# Fitting an antibody to a helical face of ClpS

The antibody Fv considered here covers a largely helical surface of its target, the Clp protease adaptor ClpS from Bacteroidota. Hydrophobic and aromatic side chains lie there alongside acidic ones, and a short loop completes the site.

Target sequence: MIFYNSIKDYENPKRQYEEEVLVLEDTDDVYKLIVHNDDVHTFDYVIDSLVEICKHTLEQAEQCTILIHYKGKCTVKTGSMELLKPMHEKLISRELTSEIV

Starting Fv: VH: QVQLQQSGPRLVRPSQTLSLTCAISGDSISKSLNLWSWIRQSPSRGLEWLGRTLVHNPESNDYAVSVKSRITVNPDTSRNQFTLQLNSVTPEDTALYYCARIELNRDSHGYDGFQYWGQGTLVTVSS VL: QSALTQPASVSGSPGQSITISCTGTSSDIGGYNYVNWYQQHPDKAPKVLLYEVSKRASGVSSRFSGSKSGNTASLTISGLQAEDQADYHCSSLDSSGLTVFGGGTKLTVL

Co-folded model of the target and the binder:
């Protein structure tokens, strides 16, 4: 499951995509949208938000929600700032805790 | 009708690897929103959670600090089972071992307790 | 890390109410609502009674109730019955997402 490996890659930053092929434009071209656990929202609320905002399949959203809760965070999308910024803003409007790194 | 059926040896010698299997019937281990754990019980320590597999992300499995250097929990979706491997055992690893499942409710806040338990396997570690 | 502390034993007579405590830290019980309670009869696997502090599992009598204050969670059994004689365990998630159990409490019904 490609999206679920992002936690490990996040903890080994930038490095990764990284050592040689990603250096040239990595600050502008590839970012990670991360959602953090908040202990306030139900699993259903988080799952539906990921499906609606980040265009996850149901299975992707469920798996990310487990990672958010049990590992504290999950990378829910990768891409350009132009792709991620509107998703981030919608997540914030739903009172979820997200960041772009 | 969900059942967790345990198998594995009852006697393991010190320094060897303890290996137990939990086979699931009546449901699929691949089902989302489920967590699969190993828990052991002894008179001196009571219940002790050892670890869980995140079946779709086993590289992100969680393990108890006390056993983290020696434990692996492996899902096997093709056989509908998951295993415990505990390396370098000592007599202090003697215990009744359980596998267990949490079925997560979508409208919960993320922890529903262990609703399903295997029958238990008493493992003695001695020479 | 955090070990949850329970009394080793409690006792009560039929019809009484008893309370079993489970004390942790701000990193588990005090900081989160992930407390679960299990009942375990001799030679049986534990059975979940309560989850998320106070929610009863399916089929569990309303005689079982749960609460927490600060770092201490409590299981209360009202209208004590002979079949309530068992071991009782609390658990919680800690701030790292790991599960921790209490040491267990033996309830004797006199």
């Amino acid at each position: 499951m490609i999206f679920y490996n992002s936690i490990k890659d996040y903890e080994n930053p930038k490095r990764q995509y990284e050592e040689e092929v990603l250096v040239l434009e990595d600050t502008d071209d590839v970012y990670k949208l991360i959602v953090h656990n908040d202990d306030v929202h139900t699993f259903d609320y988080v799952i539906d938000s990921l499906v609606e905002i980040c265009k996850h399949t149901l299975e992707q959203a469920e798996q990310c929600t487990i990672l958010i809760h049990y590992k504290g965070k999950c990378t829910v999308k990768t891409g350009s700032m132009e792709l991620l910024k509107p998703m981030h803003e919608k997540l914030i409007s739903r009172e979820l805790t997200s960041e772009i790194v | 009708q969900v059942q967790l059926q345990q198998s594995g040896p009852r006697l393991v010698r010190p320094s060897q690897t303890l290996s137990l299997t939990c086979a699931i019937s009546g449901d699929s281990i691949s089902k989302s929103l489920n967590l699969w754990s190993w828990i052991r019980q002894s008179p001196s320590r009571g219940l002790e959670w050892l670890g869980r597999t995140l079946v779709h992300n086993p590289e992100s499995n969680d393990y108890a600090v006390s056993v983290k250097s020696r434990i692996t929990v492996n899902p096997d979706t093709s056989r509908n089972q998951f295993t415990l491997q505990l390396n370098s055992v000592t007599p202090e690893d003697t215990a009744l071992y359980y596998c267990a499942r949490i079925e997560l409710n979508r409208d919960s806040h993320g922890y529903d307790g262990f609703q399903y338990w295997g029958q238990g396997t008493l493992v003695t570690v001695s020479s | 890390q955090s070990a949850l502390t329970q009394p080793a034993s409690v006792s009560g007579s039929p019809g009484q109410s008893i309370t079993i405590s489970c004390t942790g830290t701000s990193s588990d019980i005090g900081g989160y609502n992930y407390v679960n309670w299990y009942q375990q009869h001799p030679d049986k696997a534990p059975k979940v009674l309560l989850y998320e502090v106070s929610k009863r599992a399916s089929g569990v009598s309303s005689r079982f109730s749960g609460s927490k204050s600060g770092n201490t969670a409590s299981l209360t059994i009202s209208g004590l019955q002979a079949e309530d004689q068992a071991d009782y365990h609390c658990s919680s998630l800690d701030s790292s997402g790991l599960t921790v159990f209490g040491g267990g409490t033996k309830l004797t019904v006199l």

All structures and binding outcomes here are computed, and none is measured. Residues are numbered sequentially along each chain, not by an antibody scheme. Each variant is built on and compared with the reference, the best design so far.

## 1. Heavy-chain H109P

The CDR-H3 swap H109P is predicted to be helpful. Histidine lies against target H41 and T42 and hydrogen-bonds to the V40 backbone. Proline instead rests on target D39 and V40, and its backbone hydrogen-bonds to H69. Its rigid ring may steady the loop, outweighing losses such as the salt bridge from heavy-chain R106 to target D48. This variant becomes the reference.

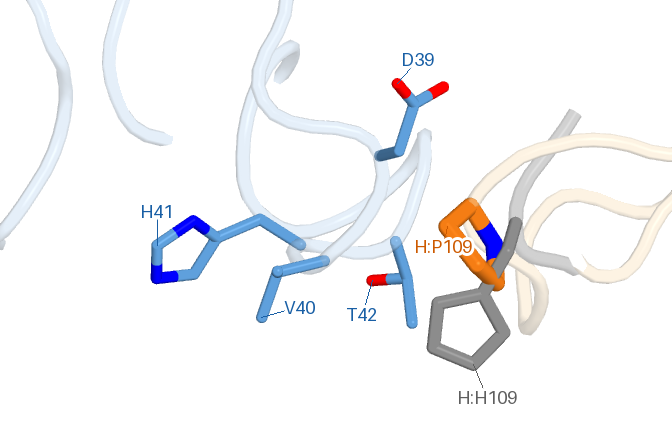
Heavy-chain H109P beside target D39, V40, H41 and T42, with the old side chain gray, the new one orange and target residues blue. The close-ups each come from a single predicted structure, whose polar contacts are dashed; the text goes by what most predictions agree on, which may be fewer bonds.

## 2. Heavy-chain N57Y/R106K

With N57Y/R106K, predicted binding is weaker. The antibody shifts, and CDR-H2 position 57 leaves target L67 for Q63, C64 and residues 74 to 76. In CDR-H3, lysine keeps arginine's salt bridge to target D44 but loses the one to E62, along with backbone hydrogen bonds to F43 and D44. Either swap could be responsible, and neither is kept.

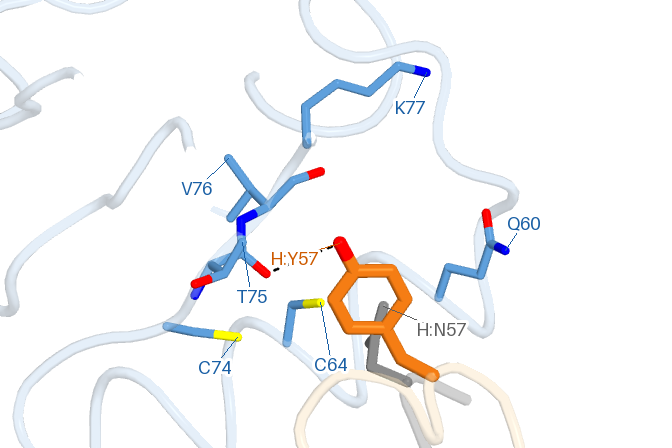
Heavy-chain N57Y near target C64, C74, T75 and V76, with the old binder superimposed on the new pose.

## 3. Light-chain Y34M/G97T

Y34M/G97T is predicted to be harmful. In CDR-L1, methionine still touches target H69 but lacks the hydroxyl with which tyrosine bonds to D39. In CDR-L3, threonine settles against target Y70 and bonds to its backbone, while light-chain L93 loses target H69 and Y70. The gains apparently fail to cover the losses.

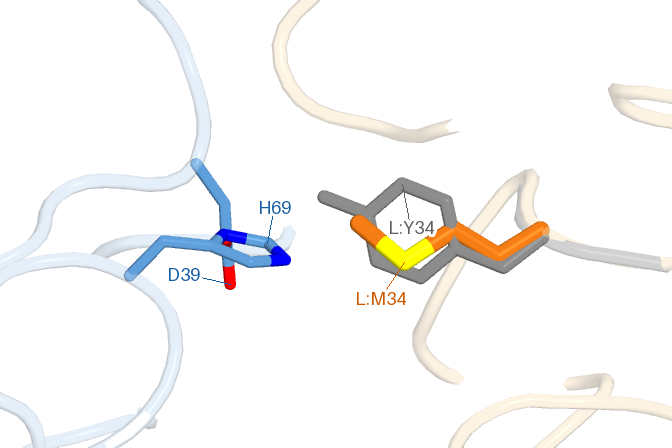
Light-chain Y34M with target D39 and H69, the old binder overlaid on the new pose.

## 4. Heavy-chain L33A/light-chain Y34T

Predicted binding weakens with L33A/Y34T. In CDR-H1, leucine leans on target E62 and I66, whereas alanine only grazes E62. The light-chain threonine gives up tyrosine's contacts with target D39 and H69. Both replacements seem too short, though their costs cannot be separated.

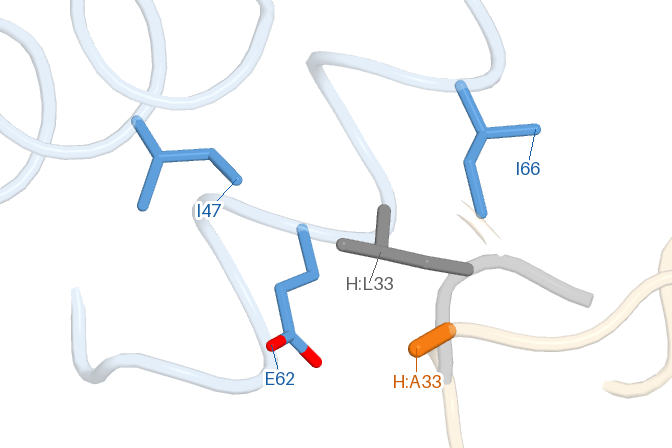
Heavy-chain L33A facing target I47, E62 and I66.

## 5. Heavy-chain P109R/D112G

The CDR-H3 pair P109R/D112G is predicted to be harmful. Arginine still meets target D39 and V40, but a hydrogen bond to the D39 backbone replaces proline's to H69. Glycine removes only a faint contact with target Y70. Losing a proline and adding a glycine may both make the loop too flexible.

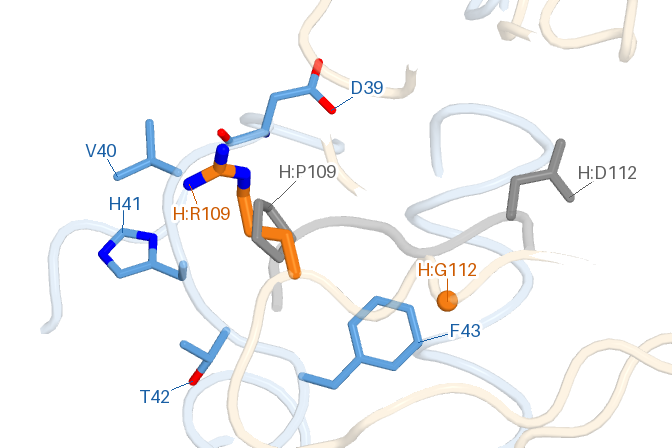
Heavy-chain P109R/D112G and target residues D39 to F43, with the old binder placed on the new pose.

## 6. Light-chain S96K

S96K is predicted to be harmless, with no clear benefit. Serine and lysine alike only brush target Y70 from CDR-L3, which probably explains why the added charge matters little. The reference stands.

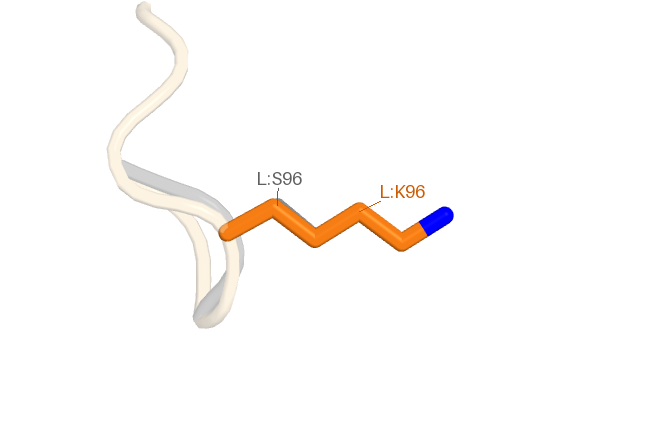
Light-chain S96K, with no target residue near enough to draw.

## 7. Heavy-chain L35R

Predicted binding is far weaker with L35R. This CDR-H1 leucine rests against target Y70, and with arginine the antibody has no reliable placement, so new contacts cannot be assigned. A long, charged side chain plausibly fits poorly into this nonpolar contact.

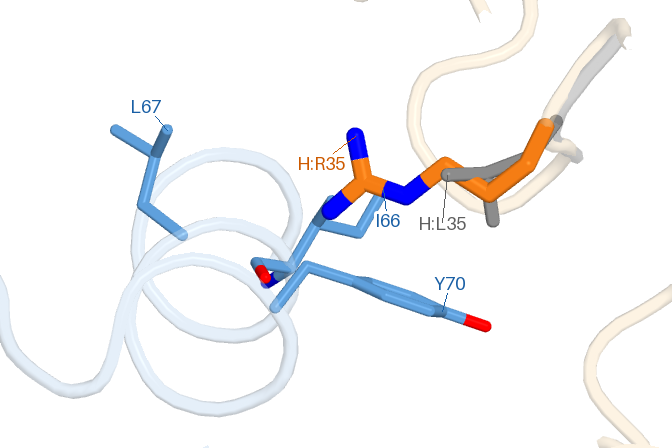
Heavy-chain L35R superimposed on the reference pose, beside target I66, L67 and Y70.

## 8. Heavy-chain D107H

D107H leaves predicted binding about the same. The swap removes a CDR-H3 negative charge close to the acidic target D44, and heavy-chain D112 gains a hydrogen bond to target Y70. Both changes look favorable, so the contacts do not explain the flat result. The swap is not kept.

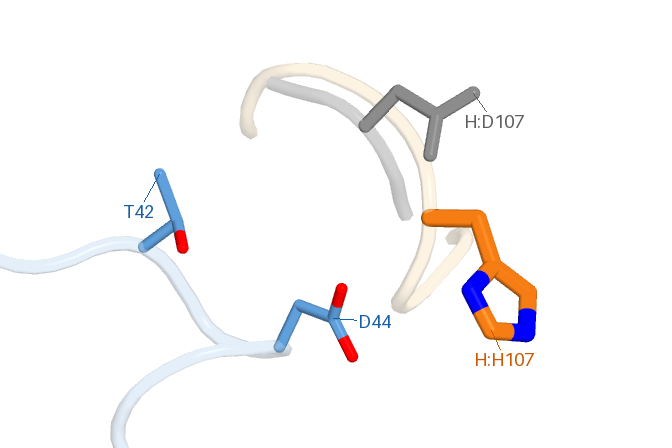
Heavy-chain D107H near target T42 and D44.

## 9. Heavy-chain S32T/L54Y

With S32T/L54Y, predicted binding is far stronger. In CDR-H1, threonine preserves serine's hydrogen bond and contact with target E62. In CDR-H2, leucine reaches only target K71, but tyrosine spreads across I66, L67, Y70 and K71. A broad ring covering this largely nonpolar helix face is the likelier source of the gain, although neither swap is tested alone. Both join H109P in the new reference.

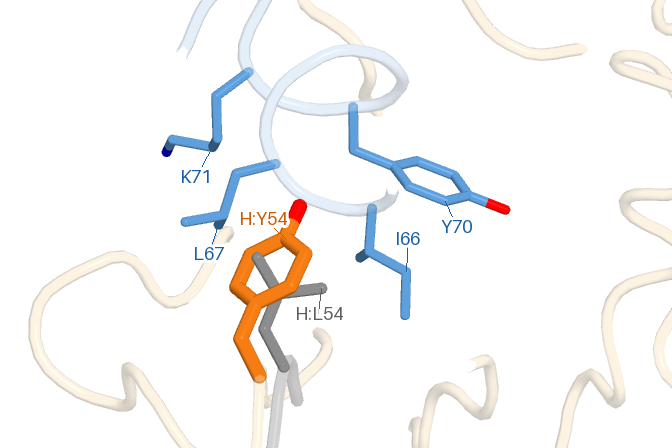
Heavy-chain L54Y against target I66, L67, Y70 and K71.

## 10. Light-chain L93F

L93F, in CDR-L3, is predicted to be harmful. Leucine and phenylalanine both lie against target Y70, so the contacts offer no explanation.

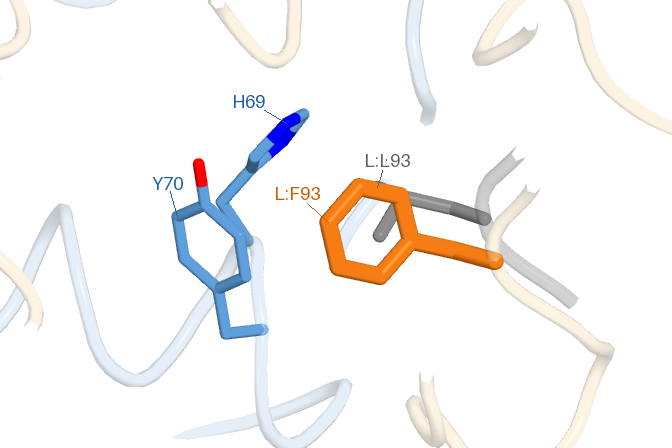
Light-chain L93F beside target H69 and Y70.

## 11. Heavy-chain D112F/light-chain Y34S

D112F/Y34S gives weaker predicted binding. Aspartate skims target Y70, and phenylalanine finds no lasting partner. Serine loses the light-chain tyrosine's hold on target D39 and H69. Other contacts also lapse, including that of heavy-chain R52 with target Y70. Methionine, threonine and serine at light-chain position 34 all lose the bond to target D39, which suggests it matters, though each comes with a second swap.

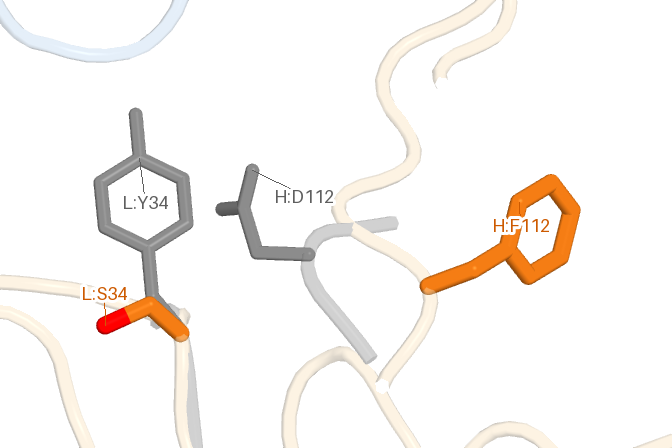
Light-chain Y34S and heavy-chain D112F, with the old binder overlaid on the new pose and no target residue in drawing range.

## 12. Heavy-chain L35K/R106G

L35K/R106G is predicted to be very harmful, and no dependable model of the complex emerges. Lysine puts a charge where leucine meets target Y70, as arginine does in variant 7. Glycine deletes the side chain that pairs with target D44, D48 and E62 in the reference. Either change might account for the loss.

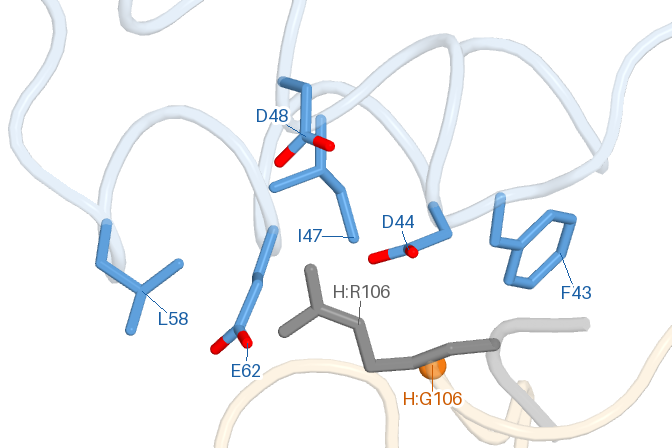
Heavy-chain R106G placed on the reference pose, among target F43, D44, I47, D48, L58 and E62.

## 13. Light-chain G97F

Predicted binding is essentially unchanged by G97F. Glycine scarcely reaches target Y70, whereas phenylalanine contacts both H69 and Y70. Light-chain L93 meanwhile loses target Y70, so one contact may simply replace another. The reference keeps glycine.

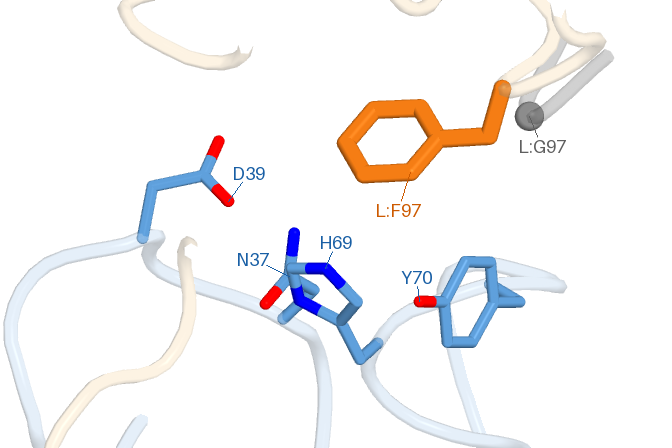
Light-chain G97F with target N37, D39, H69 and Y70.

## 14. Heavy-chain N34A/R106H

The pair N34A/R106H weakens predicted binding. CDR-H1 position 34 hardly meets target I66 before or after. Histidine at 106 hydrogen-bonds to target D44 but gives up arginine's salt bridges and its contacts with F43 and I47. A shorter, mostly neutral side chain probably suits this acidic patch less well, though N34A may contribute.

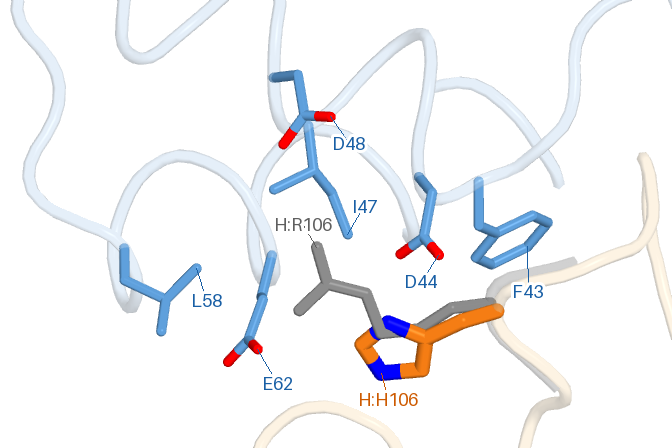
Heavy-chain R106H near target F43, D44, I47, D48, L58 and E62.

## 15. Heavy-chain I102W/P109N

I102W/P109N makes predicted binding much weaker. Tryptophan hydrogen-bonds to target Y70, where isoleucine has no stable target contact. Asparagine loses proline's backbone bond to target H69 and only skims the surface, while heavy-chain R106 loses its backbone bond to target F43. Extra bulk, the missing proline or both may reshape CDR-H3.

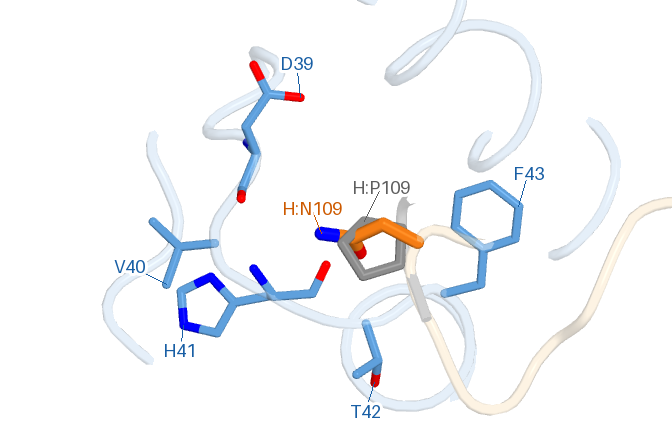
Heavy-chain P109N alongside target residues D39 to F43.

## 16. Heavy-chain L33V/L104R

L33V/L104R is predicted to be severely harmful, leaving the binding arrangement uncertain. In the reference, heavy-chain L33 touches target I47, E62 and I66, and heavy-chain L104 in CDR-H3 sits among target F43, I66 and Y70. Burying arginine in that hydrophobic cluster is probably costly, and the shorter valine may add to the penalty.

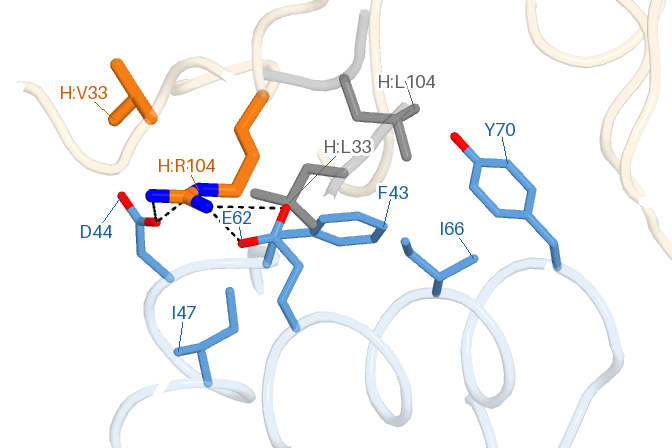
Heavy-chain L33V/L104R overlaid on the reference pose, with target F43, D44, I47, E62, I66 and Y70.

## What ClpS wants from a binder

The best design is variant 9, carrying heavy-chain S32T/L54Y/H109P and the starting light chain. Its predicted binding is far stronger than that of the starting Fv, and its interface is modelled with moderate confidence.

Final Fv: VH: QVQLQQSGPRLVRPSQTLSLTCAISGDSISKTLNLWSWIRQSPSRGLEWLGRTYVHNPESNDYAVSVKSRITVNPDTSRNQFTLQLNSVTPEDTALYYCARIELNRDSPGYDGFQYWGQGTLVTVSS VL: QSALTQPASVSGSPGQSITISCTGTSSDIGGYNYVNWYQQHPDKAPKVLLYEVSKRASGVSSRFSGSKSGNTASLTISGLQAEDQADYHCSSLDSSGLTVFGGGTKLTVL

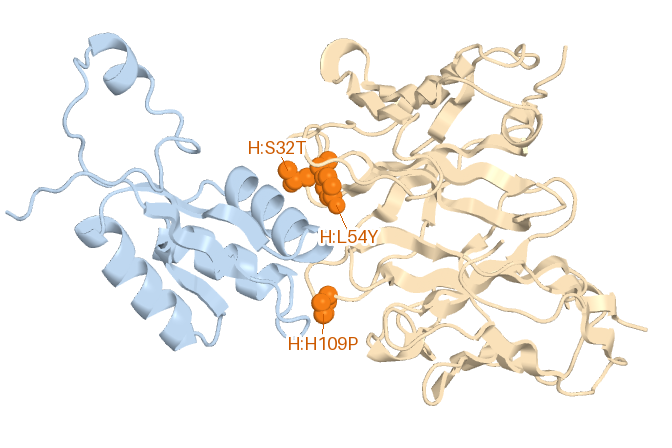
The final complex, with ClpS pale blue, the antibody pale orange and the heavy-chain S32T/L54Y/H109P side chains as orange spheres.

The predictions favor nonpolar cover for target F43, I47, I66, L67 and Y70, supplied by leucines at heavy-chain 33, 35 and 104 and tyrosine at heavy-chain 54. Around this core, they favor heavy-chain R106 against the acidic patch, heavy-chain P109 near target H69, and light-chain Y34 bonding to target D39. Heavy-chain T32 keeps a hydroxyl at target E62. Of these positions, only heavy-chain 35 and 109 are tested by single swaps, so the other preferences are less certain.

The same predictions argue against positive charge at heavy-chain 35 and probably 104, against shortening heavy-chain L33, heavy-chain R106 or light-chain Y34, and against phenylalanine in place of light-chain L93. Heavy-chain 107 and light-chain 96 and 97, at the rim of the site, each tolerate a swap without predicted gain.